# Reading a minibinder's interface with desulfoferrodoxin

An arginine stands beside a tryptophan on the surface of bacterial desulfoferrodoxin, our target. Nearby lie an exposed strand edge and a loop containing glycines, a proline and cysteines. What should a 67-residue minibinder offer such a site?

The target sequence is: MMRRNQLYACEHCGNIVEIIQAGGPTVRCCGQAMTLLEENTRDASREKHVPVVAEADGGIRVSVGETAHPMTEEHWIPWIEVTQGATILRKHLLPGEKPEAFFAGITGPVVARAYCNLHGHWTRG

The starting binder is: MMIIVLITHDSKGRALEIQAAIEFRGDTARLLSLEISKAPGVTEEFVRRMEALFRRLIEEFMERYLQ

Here is the predicted structure of the unmutated complex.
Amino acid sequence: MMRRNQLYACEHCGNIVEIIQAGGPTVRCCGQAMTLLEENTRDASREKHVPVVAEADGGIRVSVGETAHPMTEEHWIPWIEVTQGATILRKHLLPGEKPEAFFAGITGPVVARAYCNLHGHWTRG
Amino acid sequence: MMIIVLITHDSKGRALEIQAAIEFRGDTARLLSLEISKAPGVTEEFVRRMEALFRRLIEEFMERYLQ
């Protein structure tokens, strides 16, 4: 069953769909069901992938991860996302940028998520 | 109602997001809204191509996998 904030990917073309609200059939692409990118399940370094959340003046900083993740064209973090209640905030990154994001106006507990183009979906919270 | 976001990147890693709200009723689907957000430099051709793909994906959701 699809749930909010899950990522589904097409194994053929690489398209990614995020579920904001479930309420229909399972998502498909290229003639087949898309594959759920289960959070925190890939056999890869947790210290470079699990987001780290720190409070700062008027917001939060999310770093991926405790040890900085690579940001090369072949291996990087395309986006970082936080959710708090009904609010979803996403910052897209480019290769060469630092693997981090600052979200102004957010205080208190959040769920932080990051997508790695080689190692999938990672979450803290 | 289903709400989903297609997240894709052009050849230079620039992001394009397409968010859709879709109503499913019986064996039909109706697109309620479509919102496009793109990074600077993403071309109109790329946007048009990805929007067309996403609309086709919505039709695929209706195949024998309703409910």

All structures and binding effects here come from computation, and none is measured. The binder's first strand pairs with the target's edge from Ile16 to Gln21. Its second strand reaches target Arg90 and His92, and its helix lies along the target loop from Pro25 to Cys29.

## The paired strand and the helix beside it

How would you rate I7A as a mutation? Very harmful to binding, by the prediction. In the first strand, binder Ile7 makes a backbone hydrogen bond with target Ile16 and rests against Trp79 and Arg90. The alanine variant cannot be placed reliably on the target, probably because a methyl group is too short to cover those large side chains.

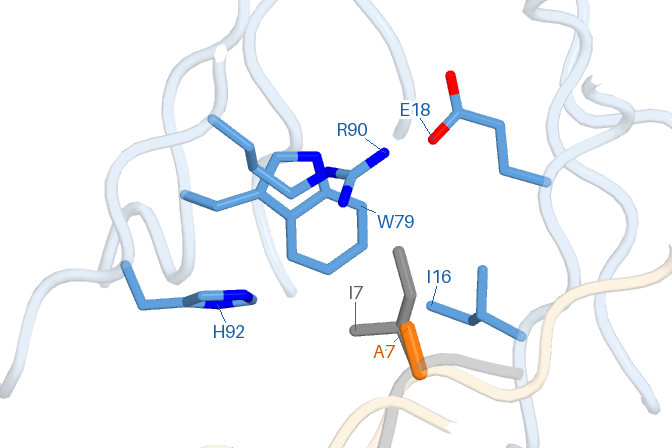
I7A is laid onto the earlier pose near target Ile16, Trp79 and Arg90, with the old side chain gray, the new one orange and target residues blue. Dashes in these pictures mark polar contacts in a single prediction; some don't hold up in repeat predictions, and the text doesn't count them.

We need a binder at least as good as the start. Does Y65K clear that bar? No, it is predicted to fall far short. Binder Tyr65, late in the helix, lies against target Pro25, and with lysine no dependable complex emerges. Aromatic rings suit proline's nonpolar ring, and a flexible, charged chain is plausibly a poor substitute.

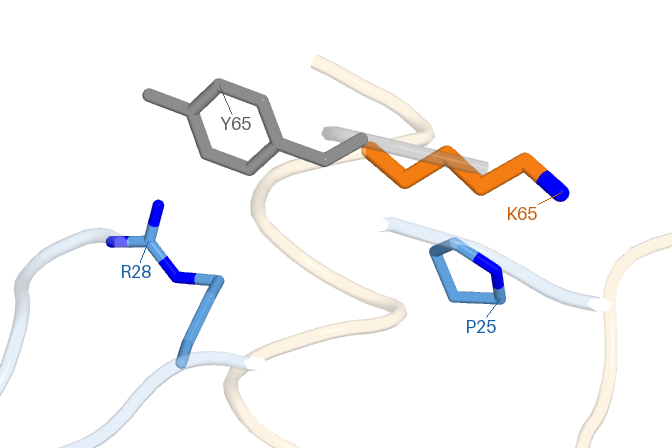
Y65K is laid onto the earlier pose beside target Pro25 and Arg28.

True or false: with L6K and L57V, the binder no longer binds as well as the start? True, its modelled binding is far weaker. Binder Leu6 on the strand meets target Asn15, and Leu57 on the helix meets target Cys29, but the variant's placement is uncertain. Either the added charge or the shortened side chain could be responsible.

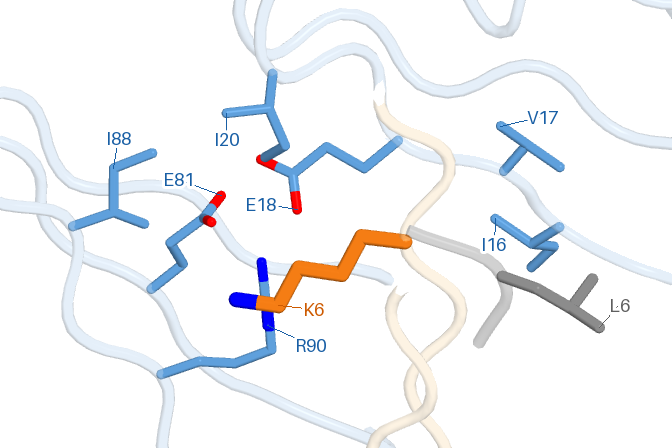
L6K is overlaid on the earlier pose with target Ile16, Val17 and Glu18.

Would Y65F with Q67L cost the binder some binding? Yes, a large loss is predicted, with no trustworthy bound arrangement. Phenylalanine keeps the ring that meets target Pro25 but drops its hydroxyl, while binder Gln67, at the chain's end, has no steady partner to lose. These contacts do not explain so large an effect.

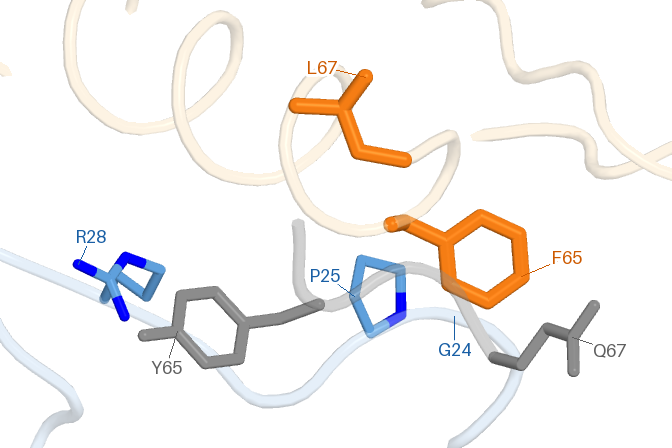
Y65F and Q67L are overlaid on the earlier pose with target Gly24, Pro25 and Arg28.

Suppose I claim that M2Q with L6R makes a better binder. Do you agree? You should disagree: predicted binding is far worse. Binder Met2 lies across target Gly23, Gly24, Pro25 and Val27, and binder Leu6 adjoins Asn15. The variant has no convincing fit, which suggests that at least one of these strand positions prefers a nonpolar side chain.

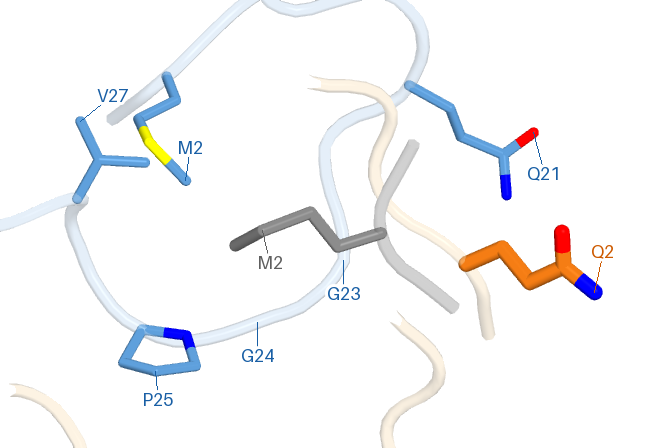
M2Q is laid onto the earlier pose near target Gly23, Gly24, Pro25 and Val27.

What rating would you give V5R? Strongly beneficial, the prediction says, and it becomes the best design so far. Like valine, binder Arg5 pairs through its backbone with target Glu18 and touches Ile20, but it adds a salt bridge to Glu18. A long, positive side chain near that acid seems to outweigh the like charge of nearby target Arg90, though neighbouring contacts also shift.

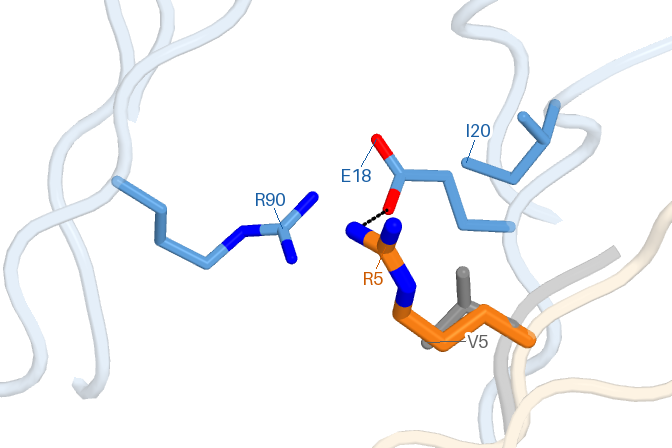
V5R is shown with target Glu18, Ile20 and Arg90.

Does adding E60D keep us level with that design? Yes, it about matches it in predicted binding, but is not carried forward. On the helix, binder Glu60 only brushes the target loop from Arg28 to Gln32, and the shorter aspartate grazes Arg28 alone. There is apparently little to lose.

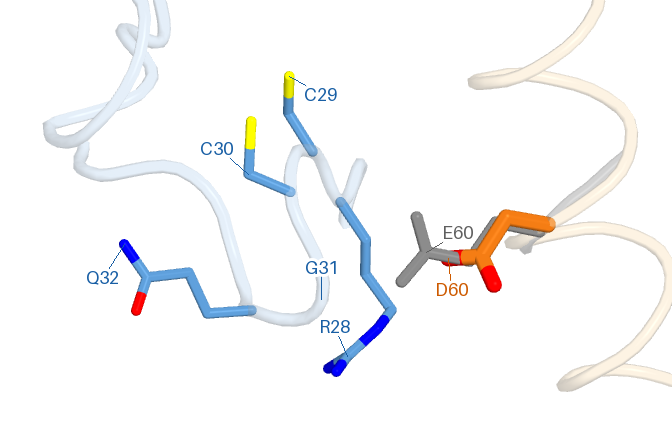
E60D is shown beside the target loop from Arg28 to Gln32.

True or false: R5K with L57M leaves the binder behind the best design so far? False, it is predicted to bind better, and both mutations stay. Binder Lys5 keeps the backbone bond to target Glu18 and the Ile20 contact, but loses the salt bridge. Binder Met57 still meets target Cys29 and trades Arg28 for Val17. Flexible methionine may suit that nonpolar spot, although we cannot divide the credit.

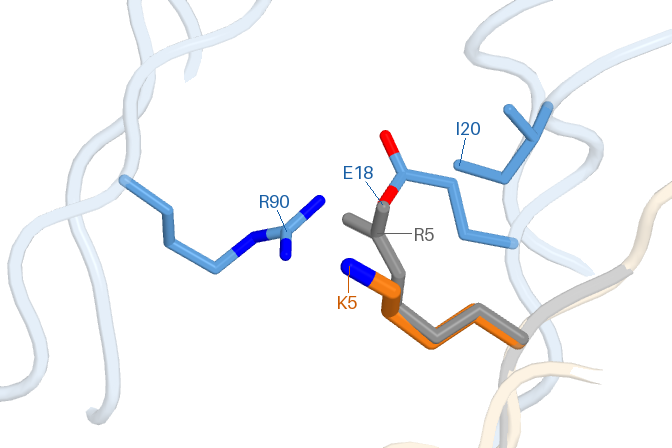
R5K appears with target Glu18, Ile20 and Arg90.

## The binder's sheet and the target's loops

Would I3Y with F24Y give up some binding? Yes, a great deal in the computed comparison. Binder Tyr3 keeps the backbone bonds to target Ile20 and Gln21, and Tyr24, on the second strand, still covers target Gly24 and Pro25. Only binder Met57's contact with target Val17 disappears, so the contacts explain little. Extra bulk or polarity may be unwelcome.

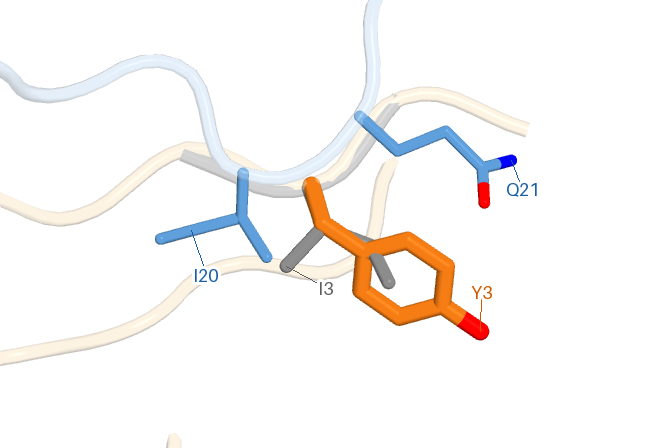
I3Y is shown against target Ile20 and Gln21.

Here is a claim: R14F with F61T improves on the best design so far. Agree or disagree? Agree, modelled binding is better, and both are carried forward. On the second strand, binder Phe14 settles against target Leu94, which arginine hardly reaches. On the helix, Thr61 keeps phenylalanine's contact with target Val27 and replaces packing against Arg28 with a hydrogen bond to its backbone. Either the nonpolar match or the new bond could account for the gain.

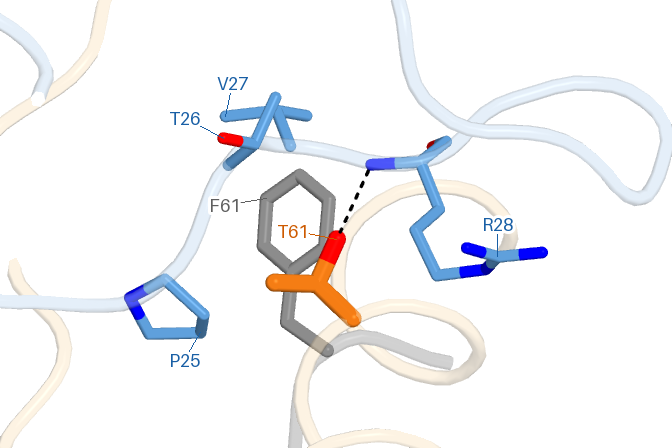
F61T is shown beside target Pro25, Thr26, Val27 and Arg28.

## Along the target's strand edge

How do you rate I3V? Most likely neutral for predicted binding, so isoleucine stays. Binder Val3 preserves both backbone pairing and packing with target Ile20 and Gln21. Both side chains are branched and favor strands, and the extra carbon seems dispensable.

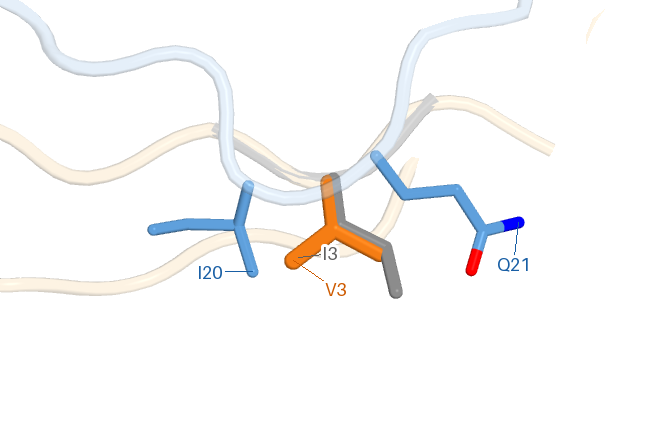
I3V is shown with target Ile20 and Gln21.

Can I4R with L6F meet the standard of the best design so far? No, expected binding falls far below it. Binder Ile4 nestles against target Val17 and Val27, and binder Leu6 meets Asn15, whereas the variant has no reliable placement. Burying a charge between valines would plausibly be costly, but the bulkier Phe6 may contribute.

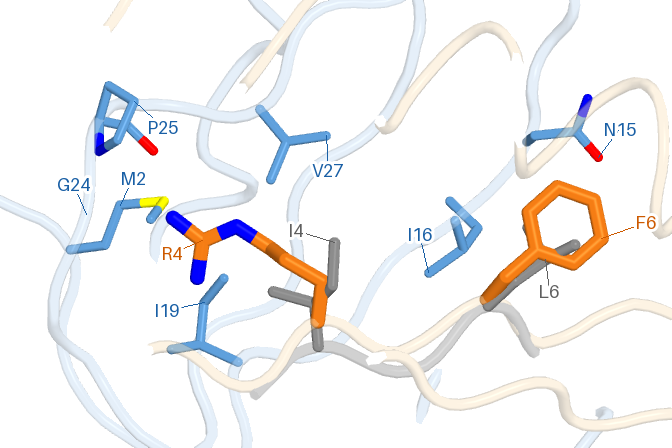
I4R and L6F are laid onto the earlier pose near target Asn15, Ile19 and Val27.

True or false: with I3V and L53V, the binder no longer holds on as well? False, it is predicted to bind about as well, and we keep the design we have. Binder Val3 again preserves the strand contacts. Shortening helix residue Leu53 nearly removes its contact with target Asn15, but binder Met57 now reaches that asparagine, perhaps compensating.

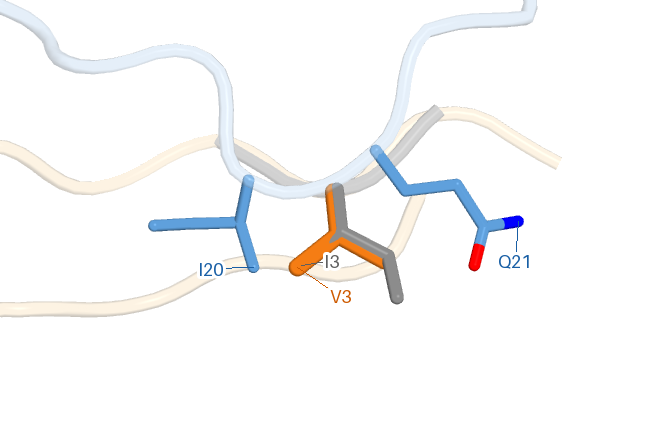
I3V appears beside target Ile20 and Gln21.

Do M1L and L53A cost any binding? Essentially none, by the prediction, though neither is adopted. The binder's first residue hydrogen bonds to target Gln21 through its backbone, which leucine can do too. Binder Ala53 scarcely reaches target Asn15, again suggesting that leucine's contact there matters little.

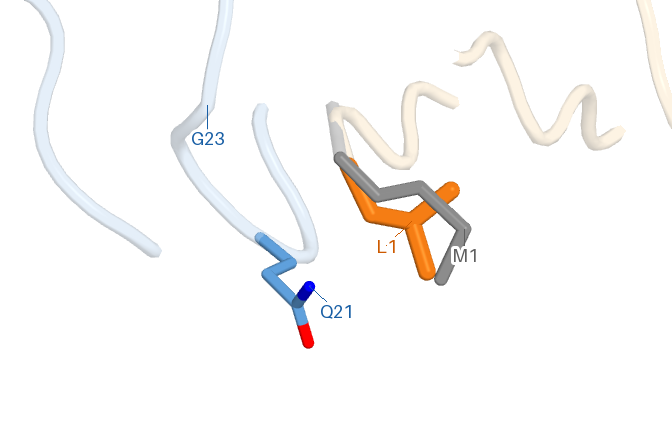
M1L is shown near target Gln21 and Gly23.

Would you agree that F54V makes a better binder? Disagree: computed binding is about equal, and phenylalanine remains. Binder Phe54, in the helix, only skims target Val17, and valine makes no lasting contact. The position appears peripheral to the interface.

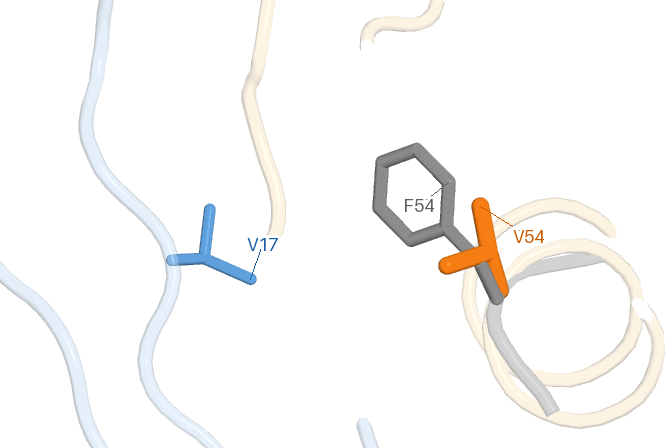
F54V is shown with target Val17.

## Around target Trp79, Arg90 and Ile20

Is I7L with T61I beneficial, harmful or neutral? Neutral, as predicted, and neither is kept. Binder Leu7 loses packing with target Glu18 but retains the Ile16 backbone bond and covers Trp79 and Arg90, consistent with a need for nonpolar bulk. Binder Ile61 stays on target Val27 and exchanges the Arg28 hydrogen bond for contact with Pro25. Opposing effects could be cancelling.

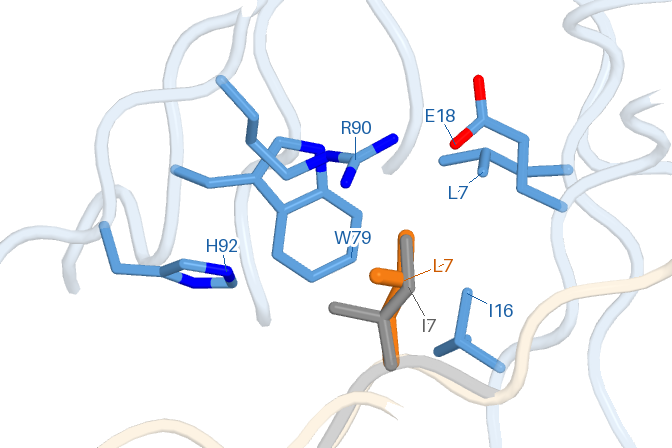
Binder mutation I7L is shown with target Ile16, Glu18, Trp79 and Arg90.

Does Q19Y clear the bar set by the best design so far? No, its predicted binding falls short. On the second strand, binder Tyr19 presses against target Ile20, which glutamine only grazes. Binder Lys5 gains a salt bridge with target Glu18, while binder Ile7 loses contact with Arg90. The ring may disturb its neighbours, and added contacts evidently need not add up to a gain.

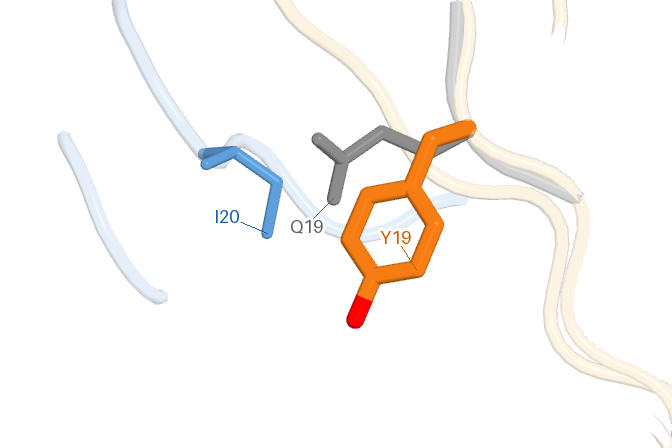
Q19Y is shown beside target Ile20.

## What this target wants

The best design overall carries V5K, R14F, L57M and F61T, and is predicted to bind far better than the start.

Its sequence is: MMIIKLITHDSKGFALEIQAAIEFRGDTARLLSLEISKAPGVTEEFVRRMEALFRRMIEETMERYLQ

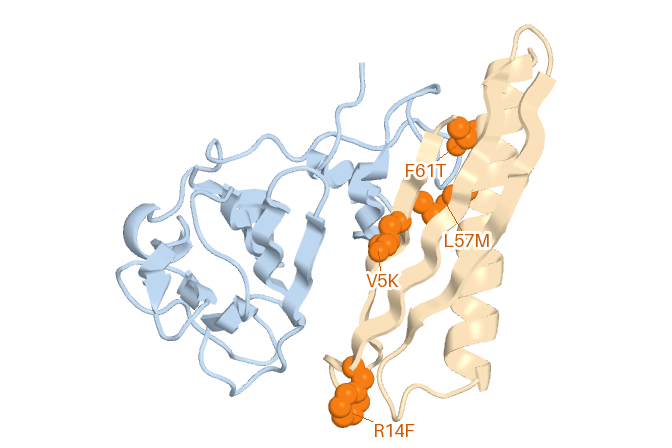
The whole final complex shows the target in pale blue and the binder in pale orange, with side chains that differ from the start as orange spheres.

The predictions favor a binder strand paired with the target's edge through positions 3, 5 and 7. They favor isoleucine or valine at 3, a long, positive side chain at 5 near target Glu18, and isoleucine or leucine at 7 over target Trp79 and Arg90. Binder Met2, Ile4 and Leu6 are best retained, though they are changed only in paired mutations.

Around that strand, the favored binder keeps Phe24 and Tyr65 against target Pro25. It also sets Phe14 on target Leu94, Met57 by Cys29 and Thr61 beside Val27 and Arg28, although none of those three is tested alone. Binder positions 1, 53, 54 and 60 tolerate the substitutions tried.

The predictions argue against alanine at binder position 7, lysine at 65 and tyrosine at 19. On the less direct evidence of paired mutations, they also discourage positive charges at 4 and 6, tyrosines at 3 and 24, and even phenylalanine at 65.